Tuning a helical minibinder against a thermonuclease family protein

The binder covered a patch of the target built from β-strands, a neighbouring loop rich in charged residues, and the edges of helices. A tyrosine, a phenylalanine and isoleucines offered nonpolar surface there, with acidic side chains around them. The target was a thermonuclease family protein from a Bacteroidales bacterium. All structures and binding effects described here were computed, and experiments would be needed to confirm them.

Target sequence: MRTKIIFWFSLLLIVNVACRSKSGKQQSTEKQDSQSIKIEPGNIISGKVISVLDGDTYDILIKGDTTIRVRMNGIDAPERGMPFSNISKKYLSGLCFGKQVTIEITGIDVYNRILAFTYLDDGRELSHEMIKAGLAWHFKRYNSDSILANLEIEARKLKKGLWVQKNPMAPWDNRRYHRQKISTKDSFNIREDER

Starting binder, 86 residues: MLDVAEMMVLVHRIDRRFPDDPEIARLIAEFFELIEEYRDANDALKSGSKNVPEYERERDRILRRLRRQFRRIQAAAAAAQARRSR

The predicted pose of the binder on its target:
Amino acid sequence: MRTKIIFWFSLLLIVNVACRSKSGKQQSTEKQDSQSIKIEPGNIISGKVISVLDGDTYDILIKGDTTIRVRMNGIDAPERGMPFSNISKKYLSGLCFGKQVTIEITGIDVYNRILAFTYLDDGRELSHEMIKAGLAWHFKRYNSDSILANLEIEARKLKKGLWVQKNPMAPWDNRRYHRQKISTKDSFNIREDER
Amino acid sequence: MLDVAEMMVLVHRIDRRFPDDPEIARLIAEFFELIEEYRDANDALKSGSKNVPEYERERDRILRRLRRQFRRIQAAAAAAQARRSR
Repeated sequence: MRTKIIFWFSLLLIVNVACRSKSGKQQSTEKQDSQSIKIEPGNIISGKVISVLDGDTYDILIKGDTTIRVRMNGIDAPERGMPFSNISKKYLSGLCFGKQVTIEITGIDVYNRILAFTYLDDGRELSHEMIKAGLAWHFKRYNSDSILANLEIEARKLKKGLWVQKNPMAPWDNRRYHRQKISTKDSFNIREDER
Repeated sequence: MLDVAEMMVLVHRIDRRFPDDPEIARLIAEFFELIEEYRDANDALKSGSKNVPEYERERDRILRRLRRQFRRIQAAAAAAQARRSR
């Protein structure tokens, strides 16, 4: 089952697999390496993961000694204080810390973080992996990717990670209640193996 | 020559562009199975289950299958695009 988003206008722009590298990698030759690295939707860049902040956010060091904060597209991991927040962060760190990765930039958020999909050298995509492990939600508000939706359904069925909980509170609900100054601590039943 | 991560980027783009095409979906599912085989081959080396030359031959075989499947996905996407451009 796939969530369907039809982009009539964007279909004409996507059929250029061989040309992808030319638009993003055709550059002048001078000392414009830092200026030739464009942080735009659709661009593909490589770098080393040098920090993992939580289960959906990390820092990547790219060419030219530039550090970029990446927010992983399509998922929302448990925030600090929520069940599984430490497990989610540790799992993401085990996947990617210290490794060279490839990212596809999909946007920039209001906090100036790069929105991206992140790929390991064996082809695994990090948002997919976090969902498969039951350590993040598919964040449908900004992403209707049917792969992520199906992976979450499977993780729920198998009671992976978060899904062992009877009524797990989603991060966006937790954030909303905190903005309304409604305590959420009584809604959490955190066991030691869920920390 | 594209590496595995670059192929996956482009396959994921094709999936998002043609979400309702059943042939493309089938080909991509087969590609994901090959990705899992590739990962398993890498994990076998790390665990010491296979010697380095045997692992490298298996990895190279899987890479050839990935590249063939990637070309099939690209062809299916081009055909789907042509139908929509008429």

Helix 1 of the binder supplied most of the contacts. Its Met8, Val9 and His12 gathered around target Tyr119, while its Arg13 and Arg16 formed salt bridges with target Glu104. Helix 2 lay against the target loop from Asp122 to Arg124 and also reached target Ile147. Each variant was compared with the current lead, initially this starting design.

1. R17T replaced a helix 1 arginine that had no steady contact with the target. Predicted affinity rose, and the variant became the current lead. Thr17 made no lasting contact either, but the binder shifted and its His12 now packed against target Tyr119. The benefit may have come indirectly, through this adjusted seating.

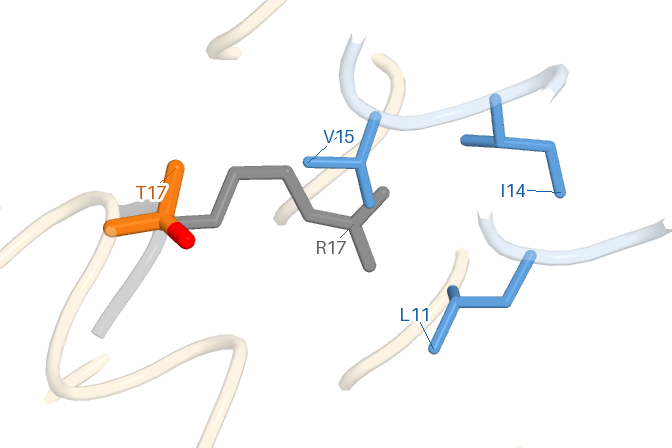
R17T with target Leu11, Ile14 and Val15, showing the old side chain in gray, the new one in orange and target residues in blue. Throughout, dashed lines are the polar contacts of just the one model drawn; the text counts only contacts that most of the models share.

2. I28V shortened a helix 2 isoleucine that did not consistently touch the target. The result was a large fall in predicted affinity. Val28 reached target Ile147 in a shifted pose, but binder His12 lost its packing against target Tyr119 and His128, and binder Val4 left target Asp122. Ile28 may have supported the helix arrangement that presented those residues.

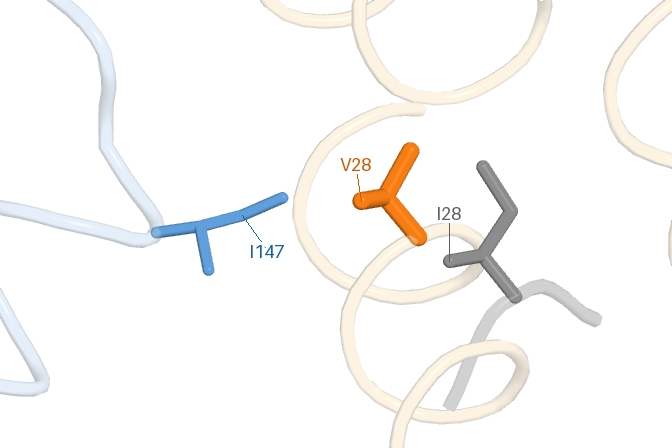
I28V beside target Ile147.

3. S85D put a negative charge near the end of helix 3, where serine had no stable target partner. Predicted affinity stayed about level, and the change was not kept. Asp85 also found no partner, and a new hydrogen bond from binder Asp15 to target Ser146 brought no evident benefit.

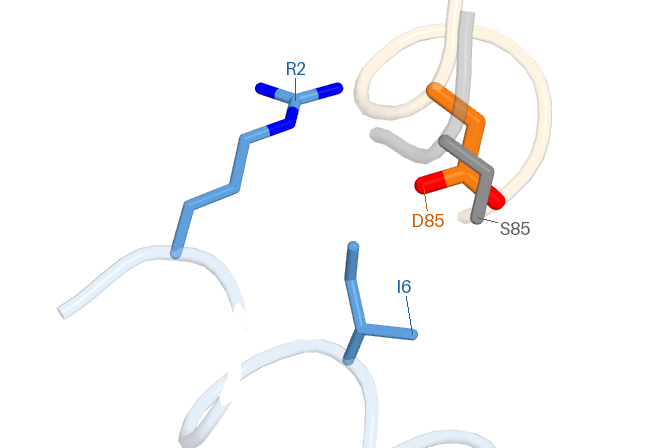
S85D with target Arg2 and Ile6.

4. R39K altered a helix 2 arginine that rested against target Asp122 and Arg124, close to the positive charges of Arg124 and Lys132. Predicted affinity fell sharply. Lys39 packed against target Gly123 and Arg124 and formed a salt bridge with Glu129. Other contacts appeared as the binder moved, but its Val4, Val9 and Arg16 lost their packing with target Asp122, Ile44 and Phe117, respectively. These losses along helix 1 probably outweighed the gains.

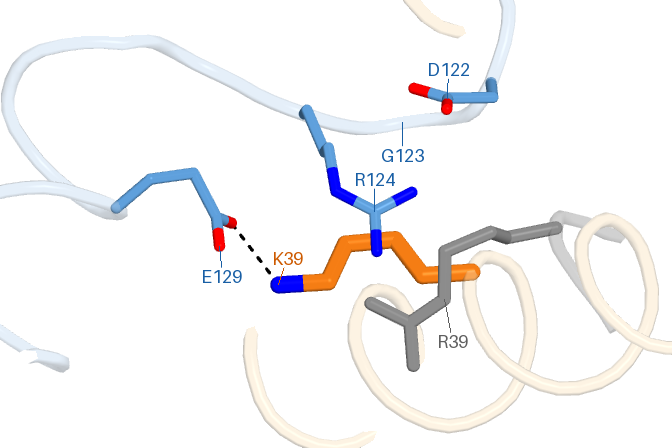
R39K with target Asp122, Gly123, Arg124 and Glu129.

5. R16K exchanged the helix 1 arginine that paired with target Glu104 and lay against Phe117. Although the charge was preserved, predicted affinity fell steeply, and the binder could not be placed reliably. Lysine lacks the flat guanidinium group of arginine, which may have been needed to combine aromatic packing with hydrogen bonding to a carboxylate.

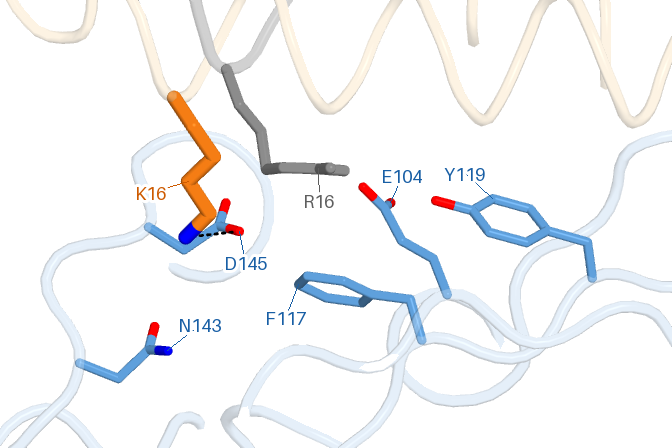
R16K with target Glu104, Phe117, Tyr119 and Asp145.

6. H12I removed a helix 1 histidine that packed against target Phe117, Tyr119 and His128 and hydrogen-bonded to Tyr119, His128 and Asp145. A large fall in predicted affinity followed, with no dependable bound arrangement. An isoleucine side chain cannot make hydrogen bonds, so it probably could not satisfy this partly polar site.

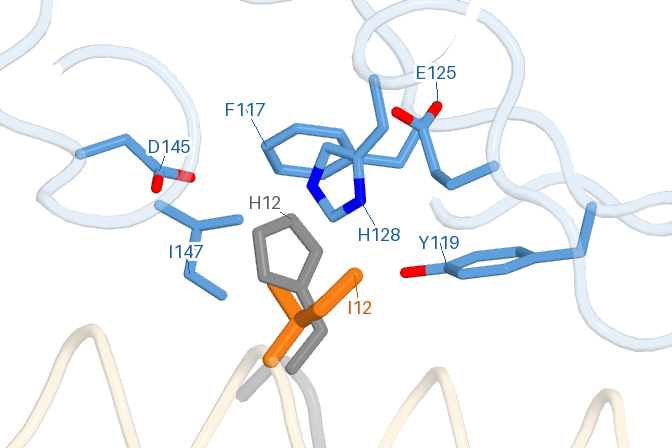
H12I among target Phe117, Tyr119, His128 and Asp145.

7. V4T introduced a hydroxyl where a helix 1 valine touched target Asp122. Predicted affinity hardly moved, and the current lead kept valine. Thr4 touched the same aspartate, suggesting that a similar branched shape was enough at this edge of the interface.

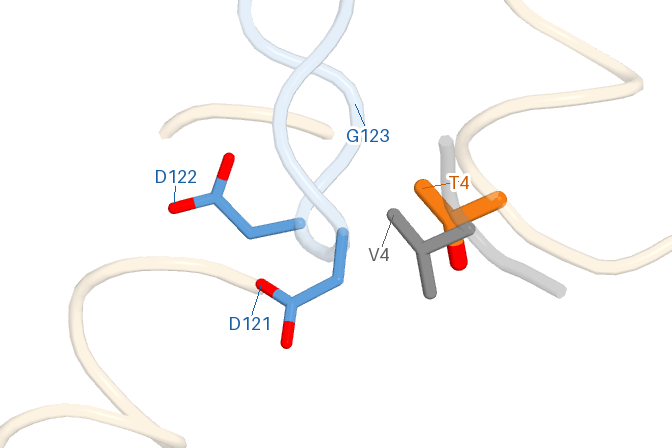
V4T beside target Asp121, Asp122 and Gly123.

8. M8Q replaced the helix 1 methionine lying against target Tyr119 and Gly123. Predicted affinity fell far below that of the current lead, and no convincing pose emerged. Glutamine has a similar length, but burying its polar amide against an aromatic ring and a glycine was probably costly.

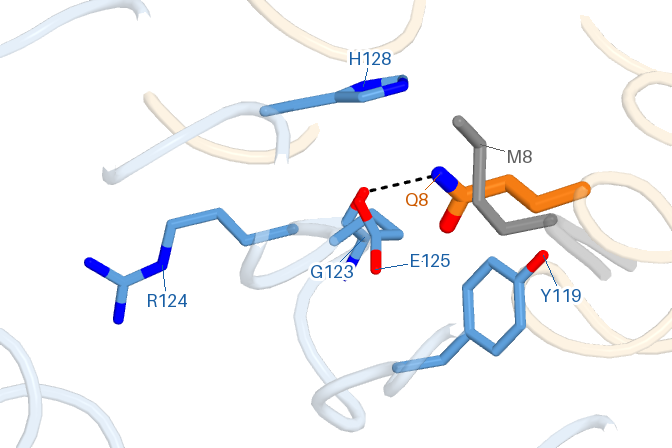
M8Q with target Tyr119, Gly123 and His128.

9. D43R reversed the charge of a helix 2 aspartate that lacked any persistent target contact. Predicted affinity fell. Arg43 did not engage the target, while binder Val4, His12 and Ile35 lost their packing with target Asp122, Phe117 and Gly123, respectively. The contacts did not reveal how the change caused these losses.

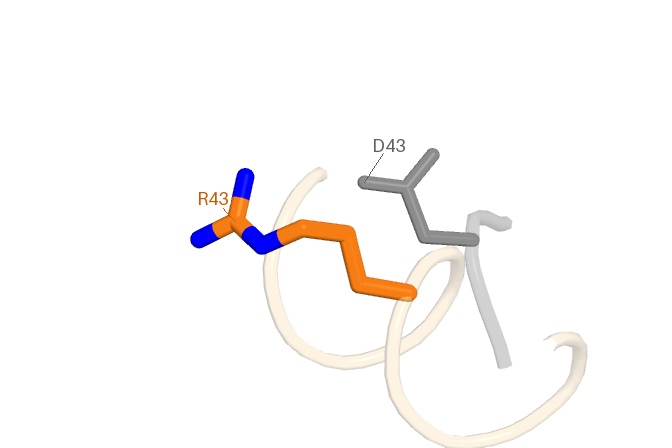
D43R, with no target residue near enough to be drawn.

10. H12W placed a larger ring at the histidine that contacted target Phe117, Tyr119, His128 and Asp145. This variant suffered a steep fall in predicted affinity and had no trustworthy pose. Tryptophan is aromatic and can donate a hydrogen bond, but it may have been too bulky, and it lacks histidine's acceptor nitrogen.

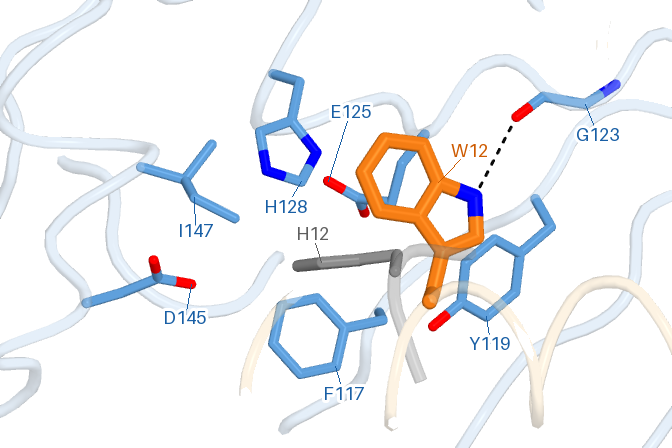
H12W among target Phe117, Tyr119, His128, Asp145 and Ile147.

11. D15I replaced a helix 1 aspartate that touched target Ile147 and sat near the like charge of target Asp145. Predicted affinity rose, and this variant, which also carried R17T, became the current lead. Ile15 packed against target Ile147, joined by binder His12 and Arg16, and Arg16 switched its salt bridge from target Glu104 to Asp145. Binder His12 lost target Phe117, and binder Phe32 lost Ile147. The likely gain was relief of charge repulsion together with a better nonpolar match for Ile147.

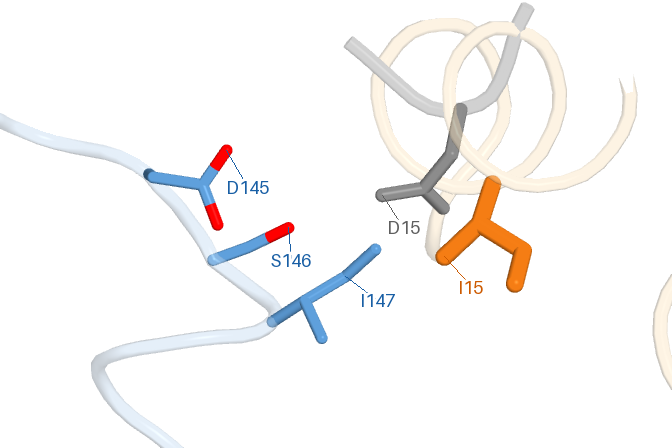
D15I beside target Asp145, Ser146 and Ile147.

12. V9A trimmed a helix 1 valine that rested on target Glu104 and Tyr119. Predicted affinity fell with the smaller residue. Ala9 retained only Tyr119, and although binder Leu10 reached target Ile44, binder Arg16 slipped off target Ile147. Valine's two methyl groups probably filled space over the strands that alanine could not.

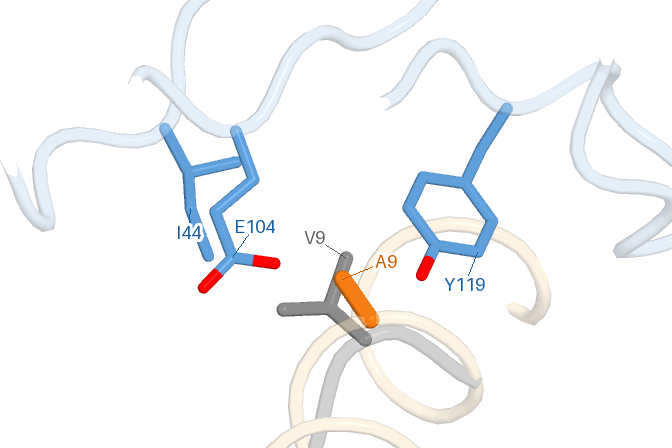
V9A with target Ile44, Glu104 and Tyr119.

13. I35Q changed a helix 2 isoleucine that only grazed target Asp122. There was little difference in predicted affinity, so isoleucine stayed. Gln35 hydrogen-bonded to the backbone of Asp122 while binder Arg39 lost its own bond to that backbone, apparently an even trade.

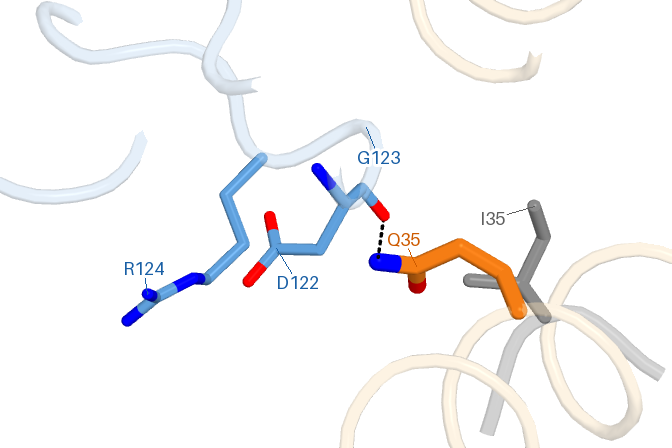
I35Q beside target Asp122, Gly123 and Arg124.

14. S85D was tried again, now alongside Ile15, with the serine still lacking a regular target contact. Predicted affinity was essentially unchanged, and the current lead stood. Asp85 again made no steady contact, consistent with a position outside the interface.

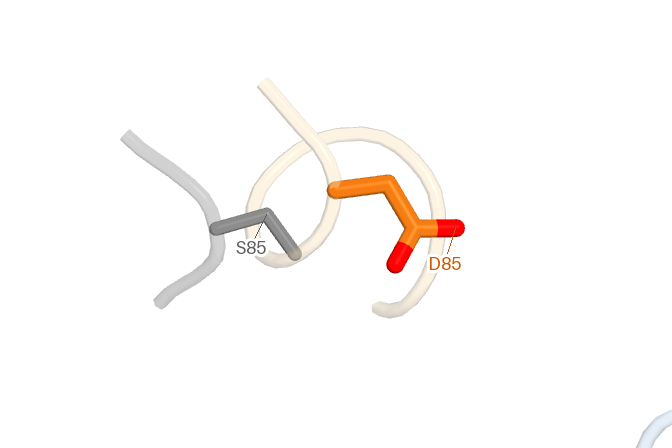
S85D, with no target residue within drawing range.

15. A5L enlarged a helix 1 alanine that lightly brushed target Thr102, Tyr119 and Leu120. Predicted affinity fell heavily, leaving no well-defined pose. The light contact of alanine probably reflected a tight space, where leucine would push the helix away.

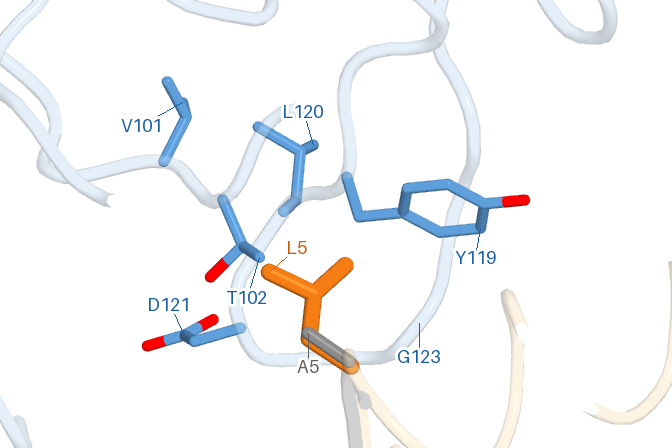
A5L laid onto the earlier design's pose, with target Thr102, Tyr119 and Leu120.

16. H12L replaced the histidine that now hydrogen-bonded to target Tyr119 and packed against Tyr119, His128 and Ile147. The fall in predicted affinity was large. In a shifted pose, Leu12 kept only the packing against Tyr119. Together with the isoleucine and tryptophan variants, this suggested that the site favored both the compact ring of histidine and its hydrogen bonding.

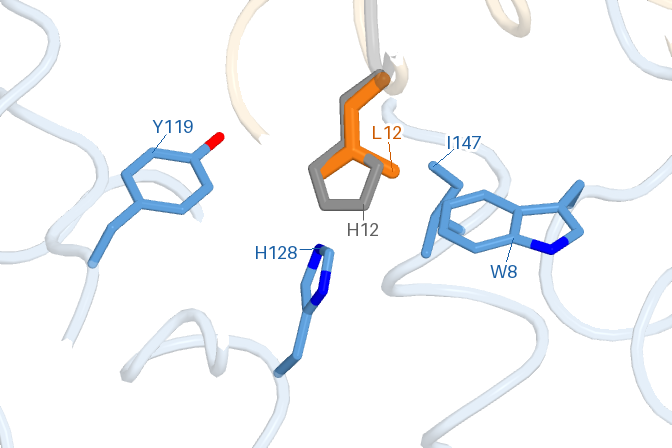
H12L with the old binder laid onto the new pose, showing target Trp8, Tyr119, His128 and Ile147.

The best design overall was variant 11, carrying R17T+D15I. Its predicted affinity was far above that of the start, and its interface was modelled with confidence.

Final binder: MLDVAEMMVLVHRIIRTFPDDPEIARLIAEFFELIEEYRDANDALKSGSKNVPEYERERDRILRRLRRQFRRIQAAAAAAQARRSR

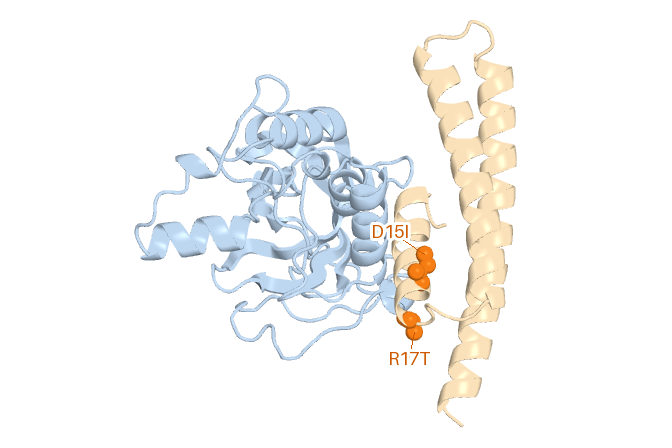
The whole final complex, with the target pale blue, the binder pale orange and the side chains of R17T+D15I as orange spheres.

The predictions favored an interface carried by binder helix 1. Around target Tyr119, they preferred a small Ala5, nonpolar Met8 and Val9, and the hydrogen-bonding ring of His12. Binder position 15 did better with a hydrophobic side chain facing target Ile147. Arginines served the acidic rim: binder Arg13 paired with target Glu104 and bonded to the Gly42 backbone, although it was never varied, and binder Arg16 paired with target Asp145 while covering Phe117 and Ile147. On helix 2, Arg39 held the target loop at Asp122.

The predictions disfavored a negative charge at binder position 15, bulk at 5, a polar amide at 8, a smaller residue at 9, every replacement tried at 12, and lysine for arginine at 16 or 39. Positions 4, 35 and 85 tolerated the polar changes tried. Residues without steady target contacts also mattered: Thr17, Ile28 and Asp43 were each favored over the alternative examined, possibly because they influenced how the binder sat on the target.